Nanobody design against a CRM domain-containing protein

The target was a CRM domain-containing protein from Lactobacillaceae.

Target sequence: MTLTGKQKHYLRSQGQTMKPLFRVGKNAVTPEFIDQVDTALAKRELIKISLLPAAEVSLTEALSGLQNALPTVEVAQTIGKTALLYRPASKEKNRHYSVEVQKLGTPQ

Starting nanobody, numbered sequentially along the chain: QVQLVESGGGLVQAGGSLRLSCAASESLSSFLVVGWFRQAPGPEREFVATIIFVIDKTYYRNSVKGRFTISRDNAKNTVYLQMNNMKPEDTAVYYCAARLYRYLYSAGRGFYWGQGTQVTVSS

In silico complex, binder last:
Amino acid sequence: MTLTGKQKHYLRSQGQTMKPLFRVGKNAVTPEFIDQVDTALAKRELIKISLLPAAEVSLTEALSGLQNALPTVEVAQTIGKTALLYRPASKEKNRHYSVEVQKLGTPQ
Amino acid sequence: QVQLVESGGGLVQAGGSLRLSCAASESLSSFLVVGWFRQAPGPEREFVATIIFVIDKTYYRNSVKGRFTISRDNAKNTVYLQMNNMKPEDTAVYYCAARLYRYLYSAGRGFYWGQGTQVTVSS
Repeated sequence: MTLTGKQKHYLRSQGQTMKPLFRVGKNAVTPEFIDQVDTALAKRELIKISLLPAAEVSLTEALSGLQNALPTVEVAQTIGKTALLYRPASKEKNRHYSVEVQKLGTPQ
Repeated sequence: QVQLVESGGGLVQAGGSLRLSCAASESLSSFLVVGWFRQAPGPEREFVATIIFVIDKTYYRNSVKGRFTISRDNAKNTVYLQMNNMKPEDTAVYYCAARLYRYLYSAGRGFYWGQGTQVTVSS
């Protein structure tokens, strides 16, 4: 599934004041980091991550690793060394951003 | 070069069950992710279920949650899809697909795909 321009604009507006929840360091995209991102998205749907100066991978490589491990994760924005990540929650009680994203991508 | 061979497809009546198998040519420990996808008559292959080995978690398409279960048998290098309470809309060619852990950072590296197995659900 690919986010439309309207959907990305909405998510970017919601993420504008968010601080990075997790940082990628010299160990790059580890199983522990993948699990942290997965768990956070399952509850929050929208999170920001950043790349530390010590990282030995680029932001593009880190995002590729996350998306290769978690194929349903979308990148709504990148700014410098930060990225805004989105995935709709499975549990209805955790669905917040995905409610509006769905309206923007469906019907009519 | 990885090989994935699907089996267990066939004809089933609505409400029935099938179990698909995906036999891999190498240890499941070499995989980052294994999933099931399906293609009905029409343009696109759609996600059904996936298991992410490095974190031992499973994910399902909303329309199959509670009806389908993905699982594995490491000793047999096999991933399964148990499909219960099947509906005519589940009719499709089902594909097993895998991504290798050694290509974690590789942009553009796609899934390795099996040849597919036909599943037909009659009303």

All structures were computer models, and the binding outcomes were predicted from them rather than measured.

Trial 1. Y59F and S106P replaced the binder's Tyr59 in CDR2, which lay against and hydrogen-bonded to target Asp38, and Ser106 in CDR3, whose backbone bonded to target Asn68. The variant ranked worse than the starting design, which remained the running best. It had no reliable pose. Phenylalanine lacks the hydroxyl, while proline removes a backbone NH and constrains the loop, so either replacement could have cost a hydrogen bond.

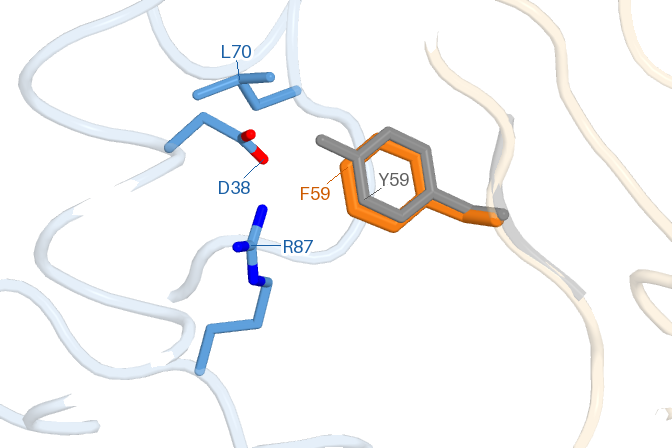
Y59F overlaid on the earlier pose, with the old side chain gray, the new one orange and target Asp38, Leu70 and Arg87 blue. In every panel, a dashed line is a polar contact in that particular model; the text follows the consensus of the predictions, so the two can differ.

Trial 2. L104A shortened CDR3 Leu104, which rested on target Gly65 and made a backbone hydrogen bond to target Asn68. Predicted binding was reduced, and the binder's placement became uncertain. Glycine leaves an open patch on a helix, and alanine was probably too small to cover it.

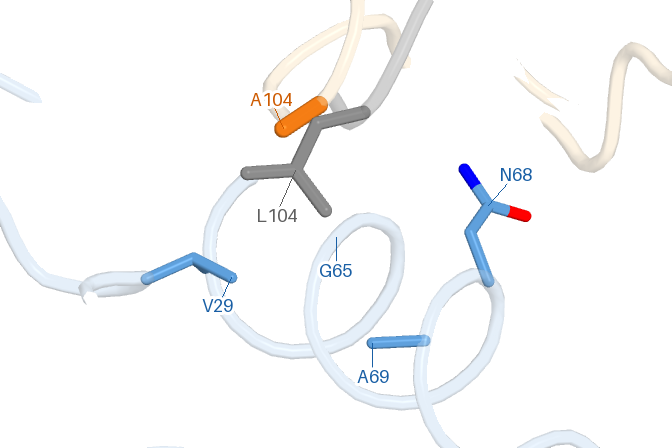
L104A beside target Val29, Gly65, Asn68 and Ala69.

Trial 3. L32T and I55N changed CDR1 Leu32, which touched target Asn68 and Ala69, and CDR2 Ile55, which lay along target Ile34, Asp35 and Asp38. The pair scored below the running best and yielded no dependable contacts. Both replacements put polar groups where hydrocarbon had met a target helix, which may have loosened the fit at either site.

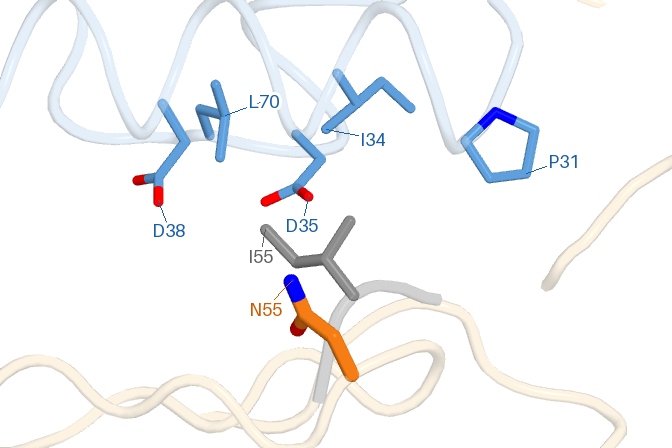
I55N superposed on the earlier pose, near target Ile34, Asp35 and Asp38.

Trial 4. Y105F removed the hydroxyl of CDR3 Tyr105, a residue that sat among target loop residues Ala28, Val29 and Val57 and hydrogen-bonded to the Val29 backbone. This was predicted to destabilize the complex. No clear pose emerged even though the ring was retained, suggesting that the hydroxyl helped anchor CDR3.

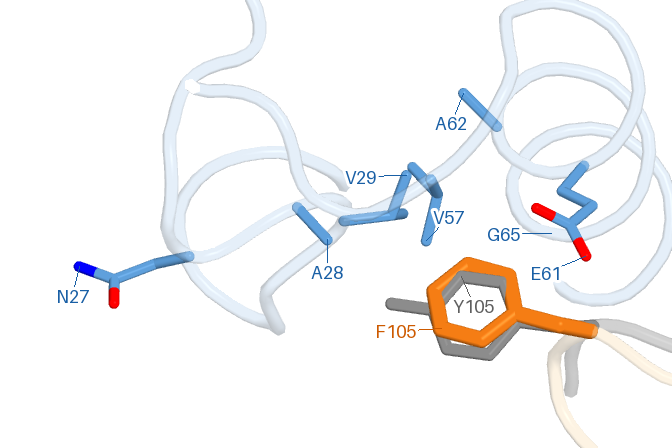
Y105F with target Ala28, Val29, Val57 and Glu61.

Trial 5. R99Y and Y103D altered CDR3, where Arg99 contacted target Asn68 and bonded to its backbone, and Tyr103 only grazed the same residue. The variant ranked worse and could not be placed with confidence. A rigid ring at 99 or a negative charge at 103 may have disturbed the loop around target Asn68, but the effects could not be separated.

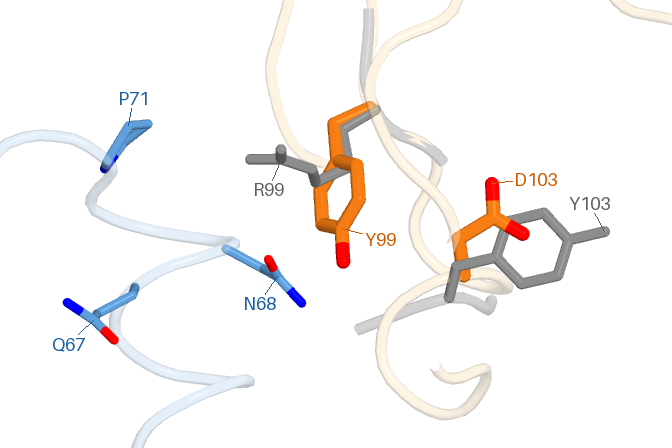
R99Y and Y103D overlaid on the earlier pose, with target Gln67, Asn68 and Pro71.

Trial 6. Y59H and L104T replaced the binder tyrosine bonded to target Asp38 and the leucine covering target Gly65. Together they were predicted to weaken binding, and the pose was unresolved. Histidine may have been too short to reach the aspartate, and threonine, like alanine earlier, offered less nonpolar surface than leucine.

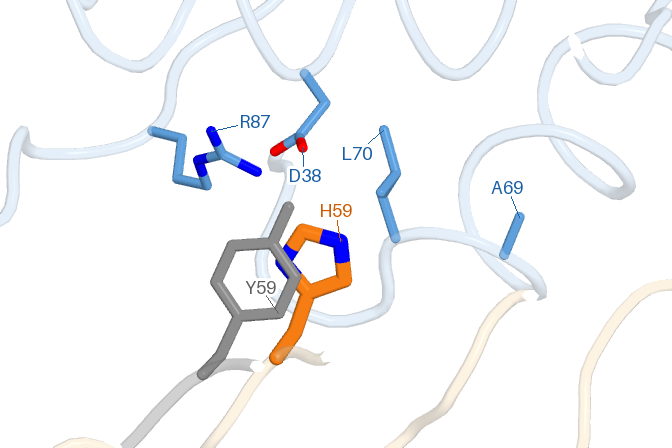
Y59H near target Asp38, Ala69, Leu70 and Arg87.

Trial 7. I55D and Y105K put charges in place of binder Ile55, next to target Ile34, Asp35 and Asp38, and binder Tyr105, bonded to target Val29. Predicted binding was reduced, with no trustworthy model of the contacts. The new aspartate plausibly repelled the target's aspartates, and lysine supplied neither the ring nor the hydroxyl of tyrosine.

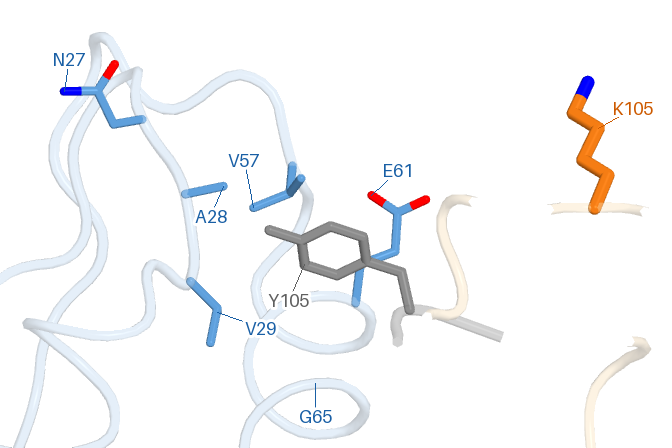
Y105K superposed on the earlier pose, among target Ala28, Val29, Val57 and Glu61.

Trial 8. L104Y and Y105R changed the CDR3 neighbors that met target Gly65 and the target loops around Val29, respectively. This variant scored below the running best, and its orientation was uncertain. Tyrosine may have been too bulky against the helix, or arginine poorly suited to a largely nonpolar site.

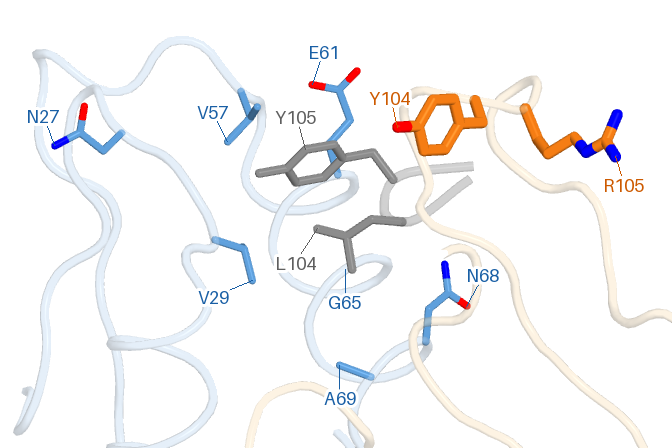
L104Y and Y105R overlaid on the earlier pose, with target Val29, Val57, Gly65 and Asn68.

Trial 9. I55L shifted the branch point of the binder side chain beside target Ile34, Asp35 and Asp38, and Y105W enlarged the ring beside target Ala28, Val29 and Val57. The combination was predicted to destabilize the complex and gave no reliable pose. Tryptophan probably could not reproduce tyrosine's bond to the target backbone, although neither replacement was tested alone.

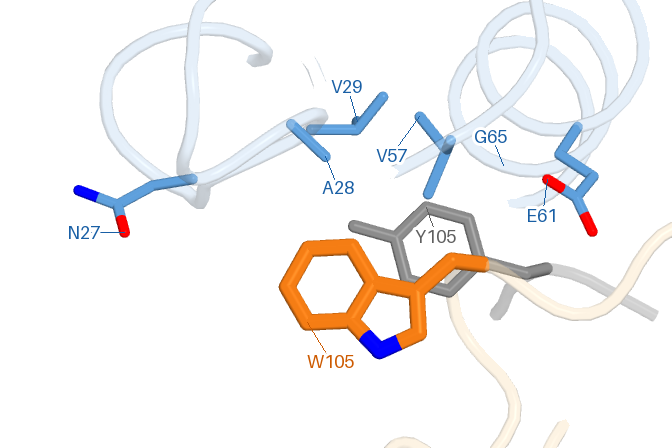
Y105W beside target Ala28, Val29, Val57 and Glu61.

Trial 10. L32M and R99L replaced binder Leu32, which touched target Asn68 and Ala69, and binder Arg99, which bonded to the Asn68 backbone. The result ranked worse. With the placement in doubt, no contacts explained why, though the flexibility of methionine or the shape of leucine at 99 may have contributed.

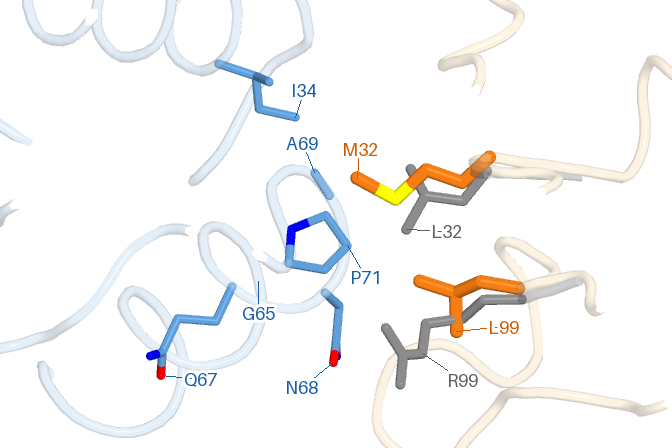
L32M and R99L superposed on the earlier pose, near target Gln67, Asn68, Ala69 and Pro71.

Trial 11. L32D alone replaced the CDR1 leucine lying against target Asn68 and Ala69. It was predicted to weaken binding, and no convincing pose was found. Burying a carboxylate without a positive partner is costly, which likely made aspartate a poor match for this uncharged patch.

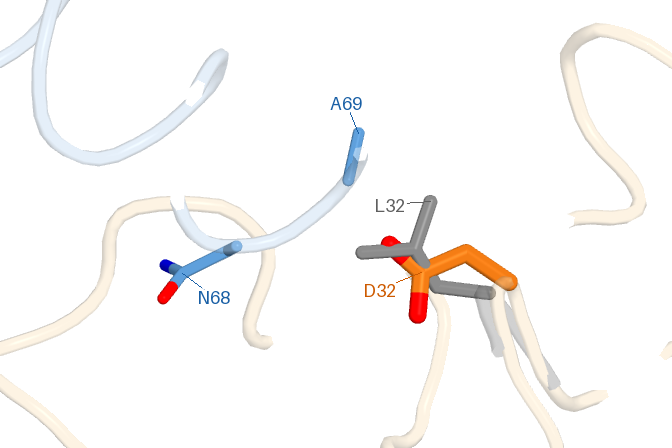
L32D overlaid on the earlier pose, beside target Asn68 and Ala69.

Trial 12. I52V and K57R changed CDR2, where Ile52 touched target Leu70, and Lys57 formed salt bridges with target Asp35 and Asp38 and a hydrogen bond to target Thr39. Predicted binding was improved, and the variant became the running best. Arg57 kept all of lysine's partners, whereas Val52 only brushed target Ala69. Arginine's broad guanidinium group may have spanned the aspartates better, though the smaller valine could also have eased the fit.

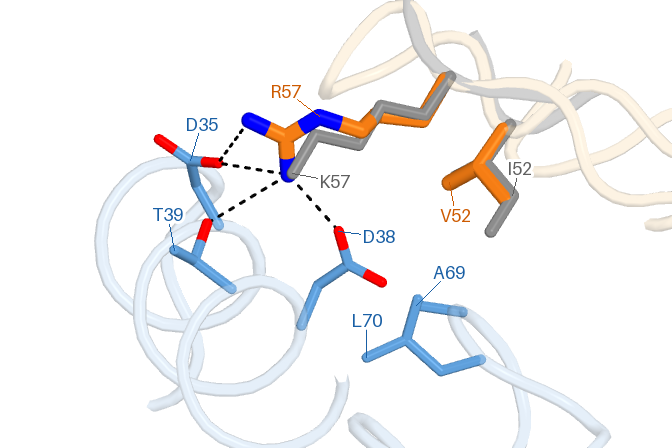
K57R and I52V with target Asp35, Asp38, Thr39, Ala69 and Leu70.

Trial 13. I55L and R99V replaced binder Ile55, against target Ile34, Asp35 and Asp38, and binder Arg99, bonded to the backbone of target Asn68. The pair scored above the running best, and both were carried forward. Leu55 kept the same neighbors, and Val99 touched Asn68 without the hydrogen bond. Elsewhere, binder Val33 and Phe111 reached target Pro71, the backbone of binder Gly110 bonded to target Asn68, and binder Arg57 lost its bond to target Thr39. A compact valine may have let the binder settle closer, although the credit could not be divided. Since Leu55 was tolerated here, Y105W was the likelier cause of the loss in trial 9.

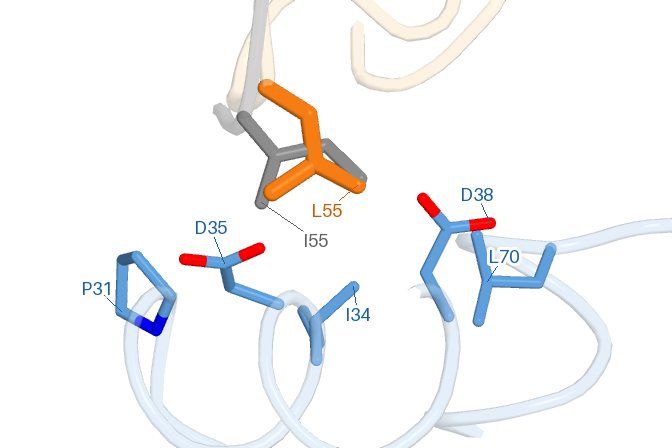
I55L beside target Pro31, Ile34, Asp35 and Asp38.

Trial 14. Y101Q and R109Q changed CDR3 Tyr101, which had no persistent contact with the target, and Arg109, which lightly touched target Asn68. The variant ranked worse and was dropped. Neither glutamine held a steady contact, so the interface explained little. The original residues may have supported the shape of the loop.

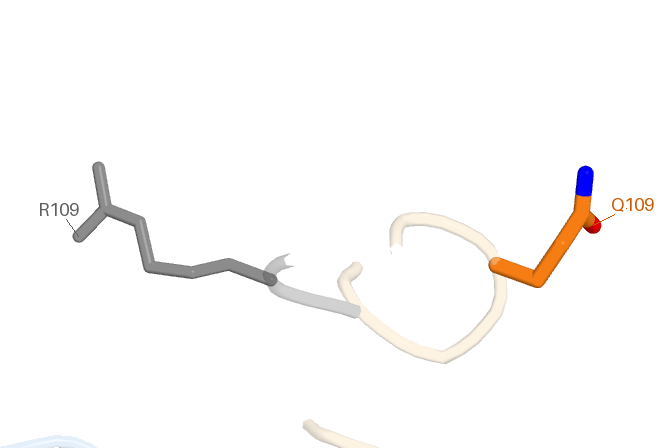
R109Q with the old binder overlaid on the new pose and no target residue near enough to draw.

Trial 15. V54T and R57L replaced CDR2 Val54, which rested on target Pro31, and Arg57, which paired with target Asp35 and Asp38. Predicted binding was greatly reduced. The binder adopted a different pose, with Thr54 hydrogen-bonded to target Asn68 and both new residues lying against it. Losing the salt bridges probably released CDR2 from the acidic helix, though the polar threonine may have played a part.

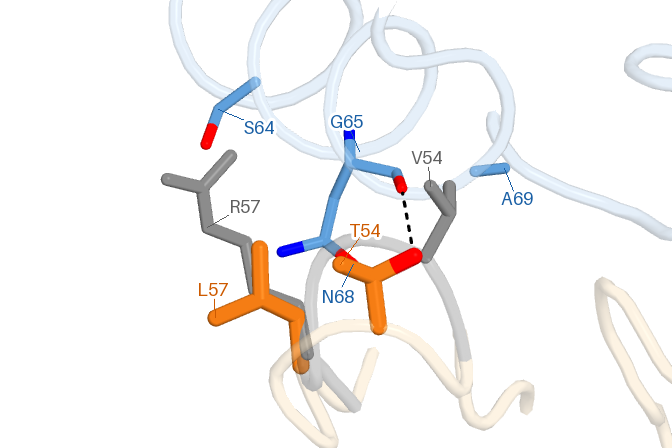
R57L and V54T near target Ser64, Gly65, Asn68 and Ala69, with the old binder overlaid on the new pose.

Trial 16. L32W and V99I enlarged binder Leu32, in contact with target Asn68 and Ala69, and binder Val99, also against Asn68. The variant scored far below the running best and had no dependable pose. Extra bulk at either position may have crowded the helix and disrupted CDR3's backbone hydrogen bonds to it.

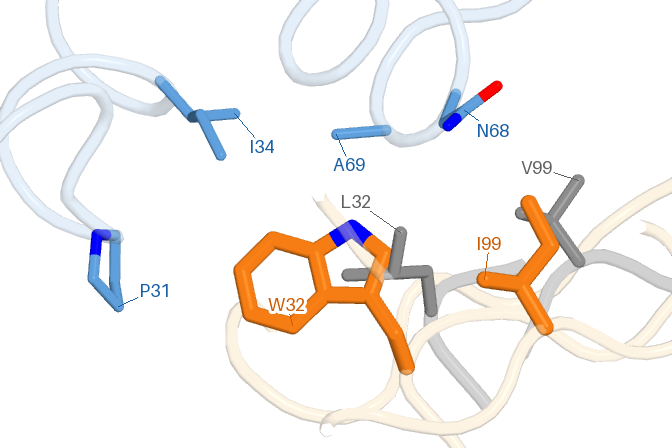
L32W and V99I with target Pro31, Ile34, Asn68 and Ala69.

Trial 17. V33Q replaced CDR1 Val33, which touched target Ala69 and Pro71. It was predicted to strengthen binding and was kept in the running best. Gln33 hydrogen-bonded to the backbone of target Asn68, while binder Thr50 and Tyr59 gained contact with target Pro71 and binder Phe111 lost it. The longer, polar side chain likely helped by satisfying a backbone group that valine could not bond to.

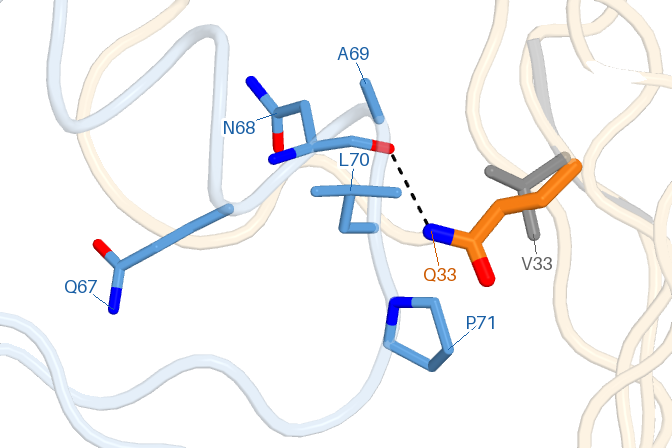
V33Q beside target Asn68, Ala69, Leu70 and Pro71.

Trial 18. Y59G and Y105K replaced binder Tyr59, which bonded to target Asp38 and touched Pro71, and binder Tyr105, which bonded to the backbone of target Val29 and lay against Val29, Val57 and Glu61. The variant ranked far worse, with no credible placement. Removing both rings and their hydroxyls probably undid separate anchors, and any attraction between lysine and target Glu61 did not appear to compensate.

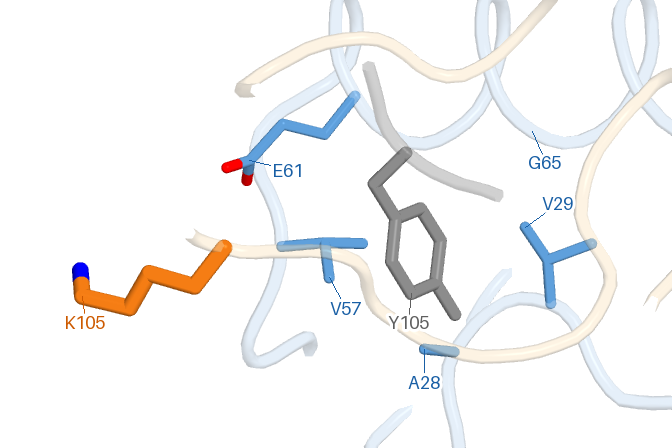
Y105K superposed on the earlier pose, near target Val29, Val57 and Glu61.

The best design overall came from trial 17 and carried V33Q, I52V, I55L, K57R and R99V. It ranked far better than the start, and its interface was modeled with confidence.

Final sequence: QVQLVESGGGLVQAGGSLRLSCAASESLSSFLQVGWFRQAPGPEREFVATIVFVLDRTYYRNSVKGRFTISRDNAKNTVYLQMNNMKPEDTAVYYCAAVLYRYLYSAGRGFYWGQGTQVTVSS

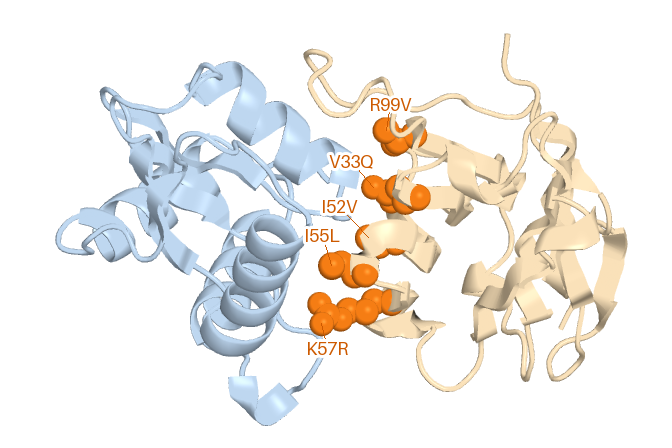
The whole final complex, with the target pale blue, the binder pale orange and side chains that differ from the start as orange spheres.

The predictions favor a binder that closely surrounds target Asn68. In the final model, the backbones of binder Tyr103, Leu104, Ser106 and Gly110 hydrogen-bonded to that residue, and binder Gln33 bonded to its backbone. The preferred binder side chains nearby are nonpolar and closely fitted: leucine at 32, compact valine at 99 and leucine at 104 over target Gly65. Binder Phe47, Thr50 and Tyr59 extended the interface to target Pro71, and binder Arg109 reached target Gln67 and the Val73 backbone.

Along the target's acidic helix, the models favor arginine at binder position 57 for Asp35 and Asp38, tyrosine at 59 for Asp38, and aliphatic residues at 54 and 55 for Pro31 and Ile34. At the target loop around Val29, they favor tyrosine at binder position 105, where even phenylalanine reduced predicted binding.

The predictions argue most directly against removing that hydroxyl, trimming binder Leu104 to alanine or placing aspartate at 32. On the less certain evidence of paired replacements, they also disfavor added bulk at 32 and 99, polar or acidic residues at 55, proline at 106, and loss of the tyrosine at 59 or the positive charge at 57.